Client: The target is the DNA mismatch repair protein MutT from Streptomyces: MSRPRIRVAAYVIRRREGAELLVFDHVGMADAGTQVPAGGVEPDEELSRAVLREVAEETGLLTAGVVRPVAVDERPHPRTRQPRTTTFFLLRAPEDTPDAWVHRVRGDGEDAGLTFACRFEALPLRRPLADAQDAWLGNLEL

The starting minibinder is: MLTKEEKEYIKKSKEFLKFLIEAYKEGKISKEVFEQFLLYFFLIKSLESLNELFEVVYEYIEEKQQ

In silico complex, binder last:
């Protein structure tokens, strides 16, 4: 079995009238589905640092803090079947974070040049997330 | 009576909508992309967020249509 890719994913929660989850859609790529921030861990990078980096890169949000890991997901990539291990983290965003914004991913990574439409969506979600990324929301103490 | 900030928000909103509609009419963005940007125009709540949206949409249109 090939070595799994090591990944992180972020459940960024803002509490206003209830708990809300940061999600995004790819502009112009409807078949990508609605997602949470996620991505690969860099060499020698701690997982909590990686998840903050992915949130910043994919959404531009710099003010969320890591609370704790909430799950480890060992499902392979749904299309390519590449083995992967994804650690999901709970993060908290300030109440005054904007409700919605559009972010252009900078740099030279895999997502560079993509445009992500970001928003906080009230929990429970009305629709599932891509790649079953909503699978571990039940582990949050909301 | 509208505040200075409210007047600027309205002015910027008109500019953004004109830009977005013309981009769609000229075929620079698809119906899907037009509707995504329009939705986000209605979701934002501040002049700062509107200015940021306008900048990102402008860049998207200039670069993704080449």
């Amino acid at each position: 079995m090939s070595r799994p890719r090591i990944r992180v994913a972020a459940y960024v929660i803002r509490r206003r009238e209830g708990a809300e989850l940061l999600v995004f859609d790819h502009v112009g790529m409807a078949d990508a589905g609605t997602q949470v921030p996620a991505g690969g861990v860099e060499p020698d990078e701690e997982l909590s640092r990686a998840v903050l980096r992915e949130v910043a890169e994919e959404t531009g949000l710099l003010t969320a803090g890591v609370v704790r890991p909430v799950a480890v997901d060992e499902r392979p990539h749904p299309r390519t079947r590449q083995p992967r291990t994804t650690t999901f983290f709970l993060l908290r965003a300030p109440e005054d974070t904007p409700d919605a914004w559009v972010h252009r991913v900078r740099g030279d990574g895999e997502d560079a040049g993509l445009t992500f439409a970001c928003r906080f969506e009230a929990l429970p979600l009305r629709r599932p997330l891509a790649d079953a990324q909503d699978a571990w929301l039940g582990n949050l103490e909301l | 009576m509208l505040t200075k900030e409210e007047k600027e928000y309205i002015k910027k909103s008109k500019e953004f909508l004109k830009f977005l509609i013309e981009a769609y009419k000229e075929g620079k963005i698809s119906k899907e992309v037009f509707e995504q940007f329009l939705l986000y125009f209605f979701l934002i709540k501040s002049l700062e967020s509107l200015n940021e949206l306008f900048e990102v949409v402008y860049e998207y249109i200039e670069e993704k249509q080449q």

Consultant: Every structure and outcome here reflects a computer model's view of the interface, and none is a laboratory measurement.

Client: The first round changes the binder's phenylalanine 37 to isoleucine. How does it compare with the start, our initial reference?

Consultant: Predicted binding is greatly reduced. Both side chains reach from the second helix to the target's Val27, but with isoleucine, binder Val33 leaves Val27 and binder Glu32 loses its hydrogen bond to the target's Ala30 backbone. The smaller, branched side chain may seat this helix differently.

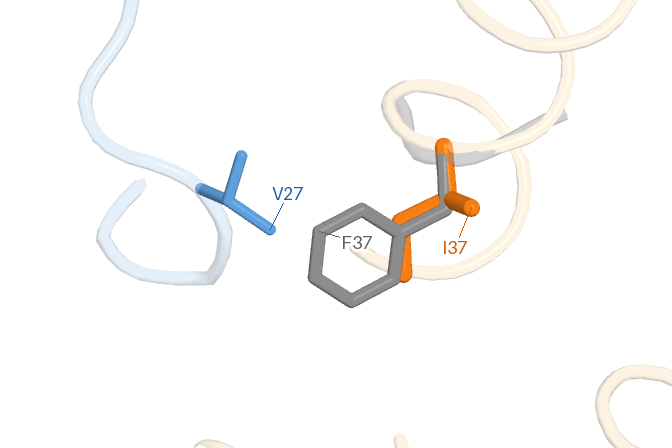
Phenylalanine 37 to isoleucine near Val27, with the old side chain gray, the new one orange and target residues blue. Here and below, any dashes link polar atoms that lie close in one sampled model; the text follows the consensus of the predictions, so the two can differ.

Client: What about valine 33 to glutamine, a turn earlier on that helix?

Consultant: It is predicted to weaken binding severely, and no reliable binding pose emerges. Val33 rests against the target's Val27, and a longer, polar side chain is probably a poor partner for that hydrophobic spot.

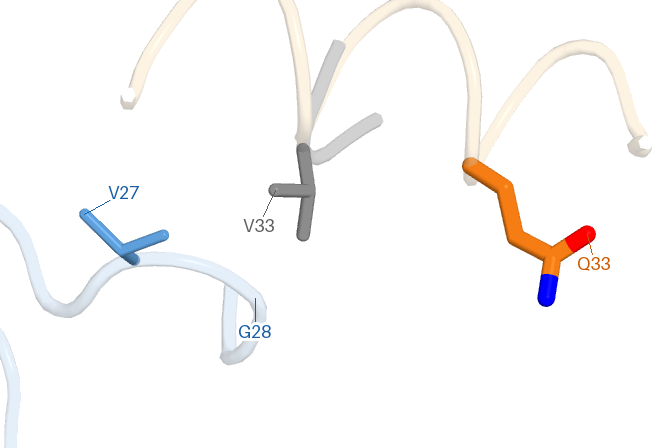
Valine 33 to glutamine, overlaid on the reference pose by target Val27 and Gly28.

Client: And tyrosine 40 to arginine?

Consultant: Predicted affinity is far lower, with no dependable placement of the binder. Tyr40, also on the second helix, lies across target residues Ala100 to Val102 and Ala117 to Arg119, hydrogen bonding to the latter stretch. Arginine would bring positive charge to a largely nonpolar patch beside Arg119, a plausible mismatch.

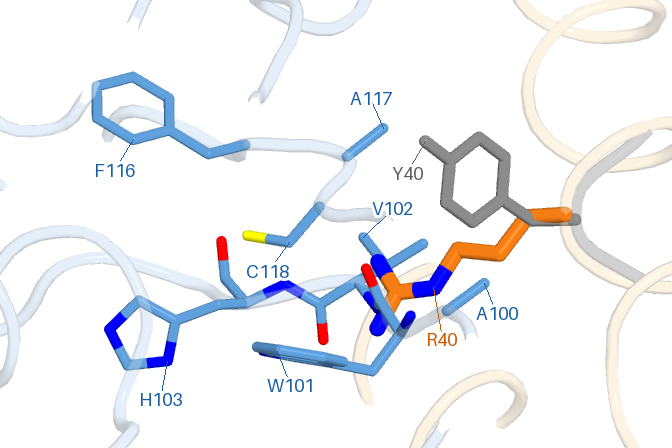
Tyrosine 40 to arginine, overlaid on the reference pose near target Ala100, Val102 and Ala117.

Client: On the third helix, what does glutamate 59 to methionine do?

Consultant: Predicted binding is essentially unchanged. Glu59 only grazes the target's Arg104 and methionine makes no lasting contact, so little seems to depend on this position. The start remains the reference.

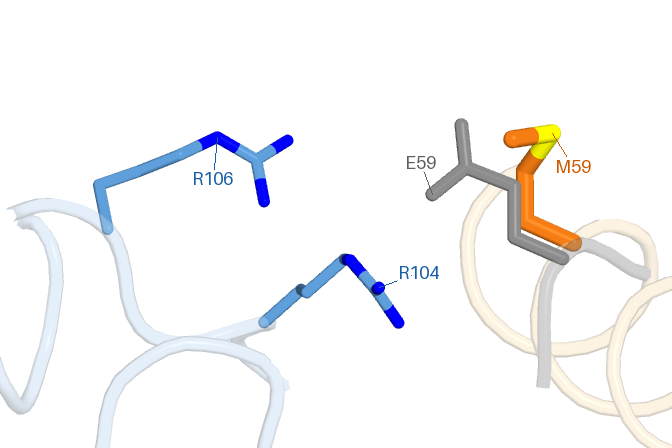
Glutamate 59 to methionine, with target Arg104 and Arg106.

Client: Suppose that helix takes serine 49 to tyrosine, valine 56 to isoleucine, glutamate 59 to aspartate and lysine 64 to tyrosine together.

Consultant: The set is computed to be unfavorable. Tyr49 meets the target's Pro98 and Trp101, where serine only brushed Pro98, and Ile56 adds target His103 to the Val102 contact. Asp59 still skims Arg104, position 64 stays clear, and binder Tyr60 loses target Thr115. Added contacts need not mean a better fit, though no single mutation can be blamed.

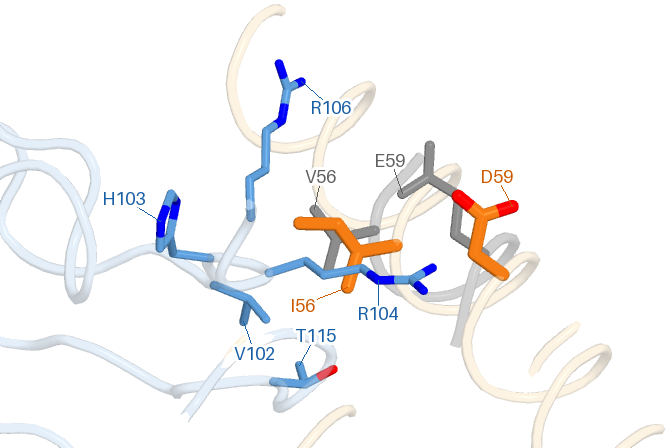
Valine 56 to isoleucine and glutamate 59 to aspartate, near target Val102, His103 and Arg104.

Client: How does phenylalanine 37 to tryptophan fare?

Consultant: Predicted binding is sharply reduced, and the pose becomes uncertain. With both isoleucine and tryptophan doing poorly, the space beside the target's Val27 seems to need phenylalanine's shape as well as its hydrophobicity.

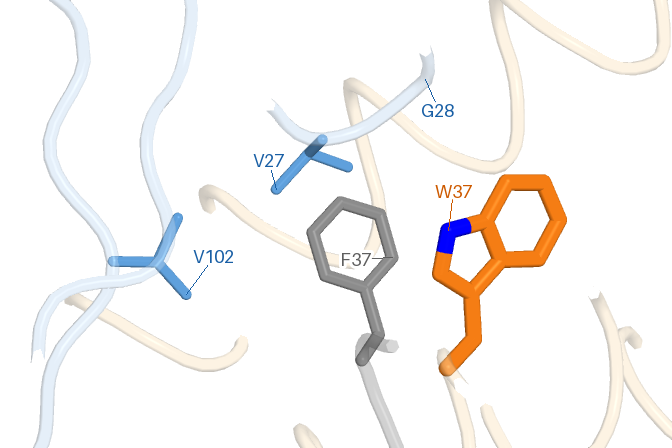
Phenylalanine 37 to tryptophan, with target Val27, Gly28 and Val102.

Client: Next come glutamate 32 to glutamine, valine 33 to leucine, tyrosine 40 to tryptophan and serine 49 to leucine, all at once.

Consultant: Together they are predicted to weaken binding drastically, leaving no trustworthy pose. The second helix's contacts with the target's Val27, Ala30 and the patch around Ala117 are all at stake. Extra bulk may crowd them, but the mutations cannot be judged separately.

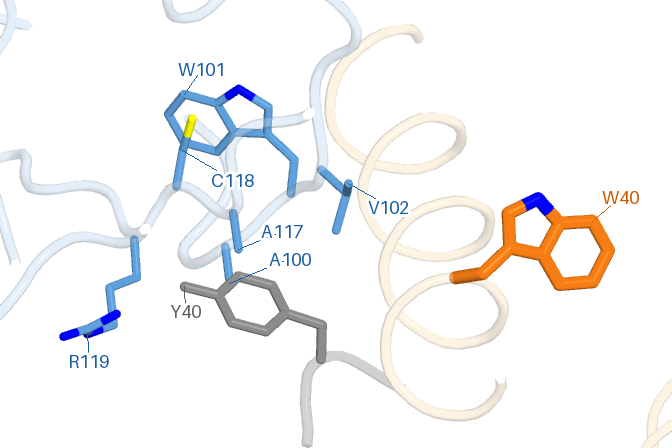
Tyrosine 40 to tryptophan, overlaid on the reference pose near target Trp101, Ala117 and Arg119.

Client: What about tyrosine 40 to histidine alone?

Consultant: That is computed to be highly unfavorable, again without a settled pose. Histidine keeps a ring but is smaller and more polar, so it may cover the target's Ala100 and Ala117 poorly. The reference is still the start.

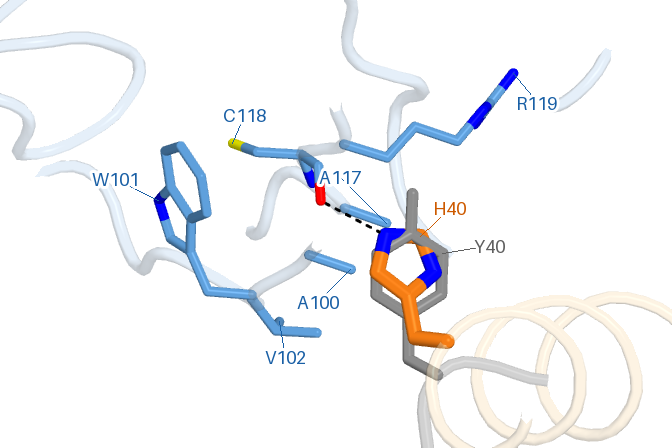
Tyrosine 40 to histidine, with target Ala100, Ala117 and Arg119.

Client: And valine 56 to glycine, in the third helix?

Consultant: Predicted binding is improved, making this the new reference. Position 56 gives up most of its contact with the target's Val102, and binder Tyr40 leaves Trp101 and Val102 while gaining a hydrogen bond to Asp25. Binder Leu43 reaches Arg119, and the backbone of binder Lys45 bonds to Asp99. Glycine usually destabilizes helices, but here removing the side chain may let the binder settle differently.

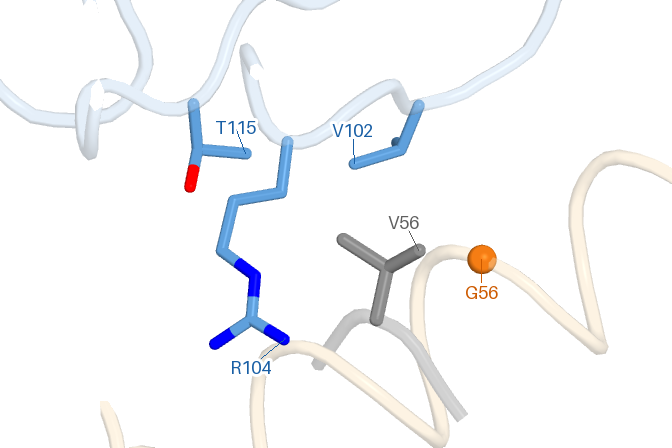
Valine 56 to glycine, with target Val102, Arg104 and Thr115.

Client: With Gly56 in place, what does leucine 43 to arginine do?

Consultant: Predicted affinity is lower. Leucine, late in the second helix, leans on the target's Arg119. Arginine keeps that contact and forms a salt bridge with target Glu121, but puts positive charges close together, which may offset the gain.

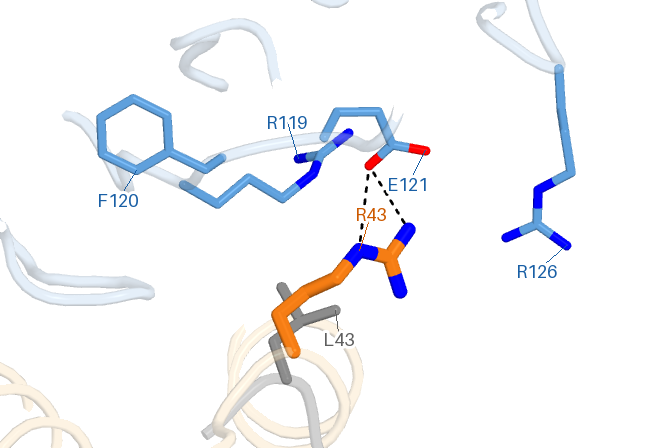
Leucine 43 to arginine, with target Arg119 and Glu121.

Client: How about serine 49 to histidine?

Consultant: The mutation is predicted to weaken binding. In the current reference, Ser49, early in the third helix, hydrogen bonds to the backbone and side chain of the target's Asp99. Histidine keeps those bonds and adds contact with Pro98, so the contacts do not explain the loss.

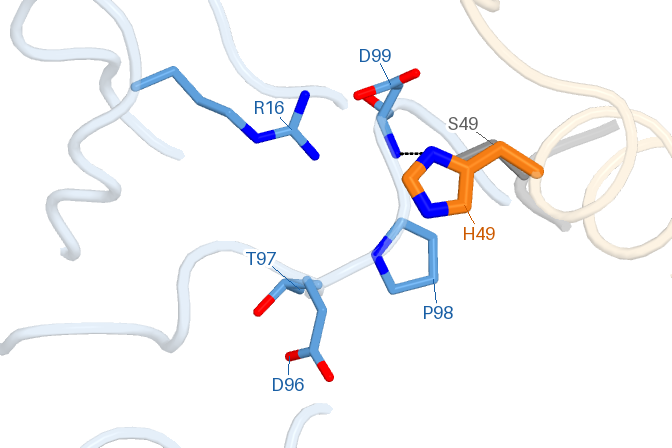
Serine 49 to histidine, with target Pro98 and Asp99.

Client: Now take glutamine 36 to leucine, leucine 43 to arginine, glutamate 48 to asparagine and glutamate 52 to glutamine together.

Consultant: This combination is computed to be favorable and becomes the reference. On the second helix, Leu36 trades glutamine's hydrogen bonds to the target's His26 and Gly28 backbone for packing against Asp25, while staying on Val27. Arg43 again pairs with Glu121 near Arg119. On the third, Asn48 stays off the target and Gln52 keeps touching Pro98. Binder Lys45 also gains a salt bridge to target Glu20. Better nonpolar packing or less negative charge could help, but no mutation earns individual credit, and Arg43 alone was unfavorable.

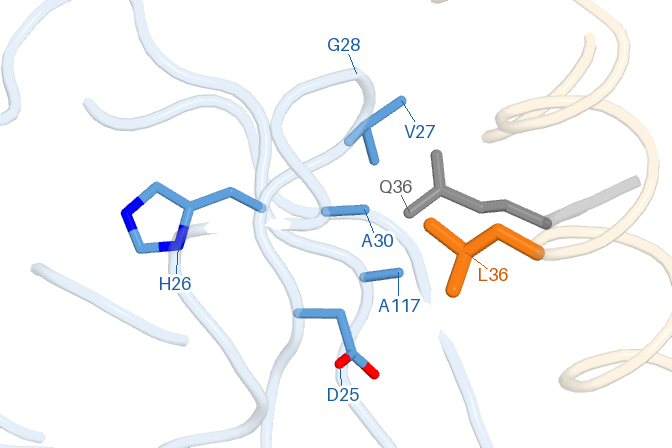
Glutamine 36 to leucine, with target Asp25, His26, Val27 and Gly28.

Client: What happens with serine 49 to tyrosine by itself?

Consultant: Predicted affinity falls steeply, and the binder has no convincing pose. Serine's hydrogen bonds to the target's Asp99 suggest a close approach with little room for a ring. Tyr49 did find a pose in the earlier combination, so its fit may depend on its surroundings.

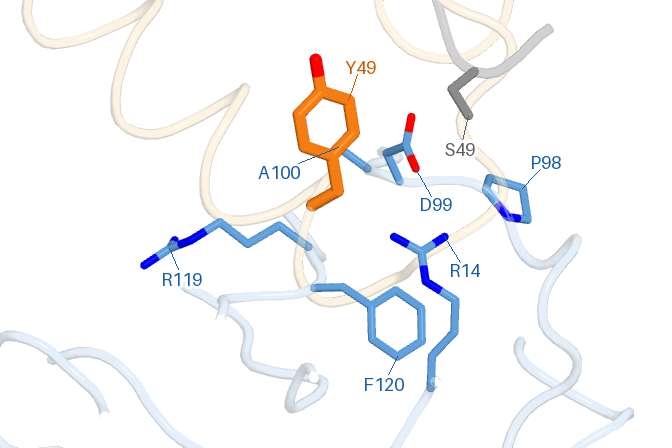
Serine 49 to tyrosine, overlaid on the reference pose near target Pro98 and Asp99.

Client: And tyrosine 40 to leucine?

Consultant: It is predicted to strengthen binding, so it joins the reference. Tyrosine's hydrogen bonds to the target's Asp25, Ala117 and Arg119 disappear, and leucine nestles against Ala100, Ala117 and Arg119. Binder Leu36 now reaches Ala117, and binder Leu39 reaches Arg119. Nonpolar coverage seems to matter more than those bonds, which fits the poor showing of arginine and histidine, although they were tried on the starting design.

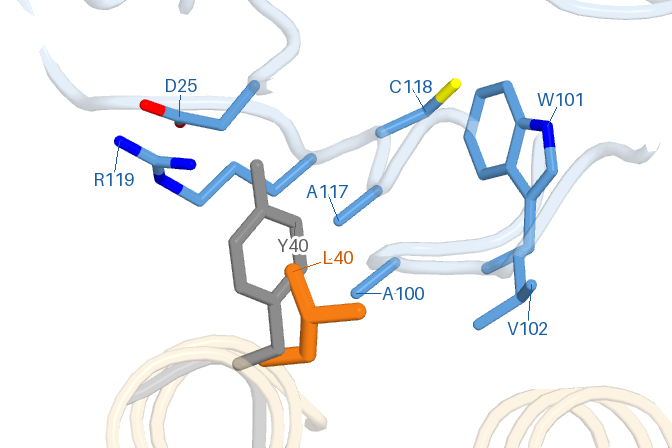
Tyrosine 40 to leucine, with target Asp25, Ala100, Ala117 and Arg119.

Client: What does leucine 36 to glutamate give?

Consultant: Predicted binding is reduced. Glutamate gains a hydrogen bond to the target's Gly28 backbone but surrenders leucine's packing on Asp25, Val27 and Ala117, and binder Leu39 loses Arg119. The bond apparently cannot repay that, and a negative charge near Asp25 may add to the cost.

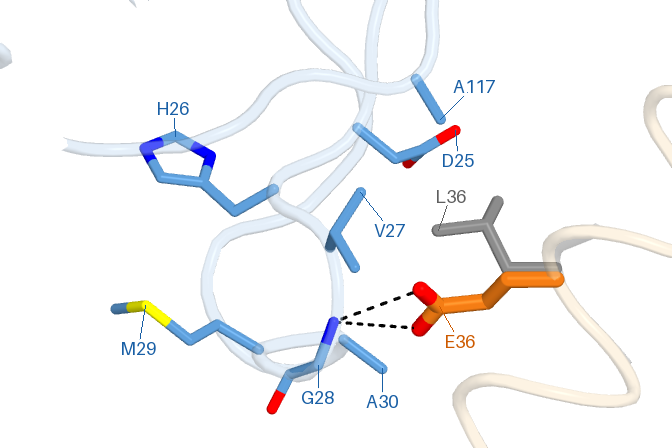
Leucine 36 to glutamate, with target Asp25, Val27, Gly28 and Ala117.

Client: And isoleucine 44 to tryptophan, in the loop between the second and third helices?

Consultant: Predicted affinity is much lower. Ile44 sits against the target's Ala100, whereas tryptophan only skims Asp99, and binder Ser49 loses its bond to the Asp99 side chain. The large ring probably cannot occupy isoleucine's place and disturbs its neighbors.

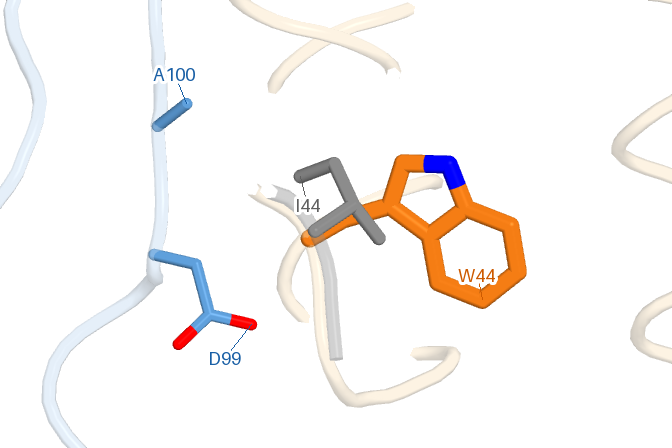
Isoleucine 44 to tryptophan, with target Asp99 and Ala100.

Client: Which design comes out best overall?

Consultant: The reference carrying Leu36, Leu40, Arg43, Asn48, Gln52 and Gly56. Its predicted binding is greatly improved over the start, and its interface is modelled with confidence. Its sequence is: MLTKEEKEYIKKSKEFLKFLIEAYKEGKISKEVFELFLLLFFRIKSLNSLNQLFEGVYEYIEEKQQ

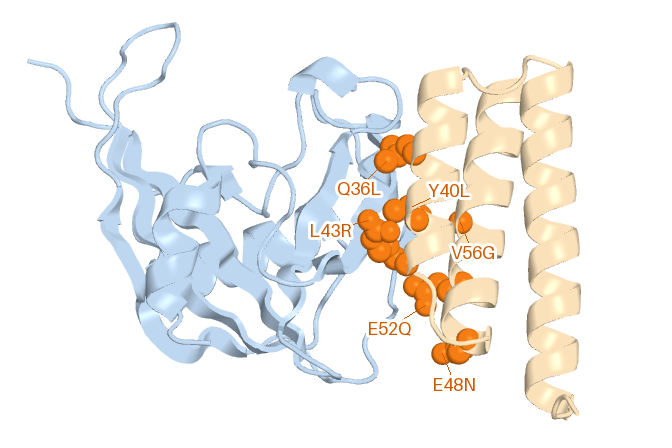
The whole final complex, with the target pale blue, the binder pale orange and side chains that differ from the start as orange spheres.

Client: So what does this target want from a binder?

Consultant: The predictions favor a closely fitted hydrophobic face on the second helix. Binder Val33, Leu36 and Phe37 gather around the target's Val27, helped by Tyr60 from the third helix. Binder Leu39, Leu40 and Ile44 cover the target's Ala100, Ala117 and Arg119. Phenylalanine is preferred at 37, and moderately sized aliphatic side chains at 33, 36, 40 and 44.

Polar contacts surround that face. Binder Glu32 bonds to the target's Ala30 backbone and the small Ser49 to Asp99, while binder Arg43, Lys45 and Glu63 form salt bridges with target Glu121, Glu20 and Arg104, respectively. None of those bridges is shown to help on its own. Glycine is favored over valine at binder position 56, and 59 seems to matter little.

The predictions argue against glutamine at 33, glutamate at 36, arginine or histidine at 40, isoleucine or tryptophan at 37, and bulky rings at 44 or 49. On this surface they tend to reward a snug nonpolar fit over extra size or an added hydrogen bond.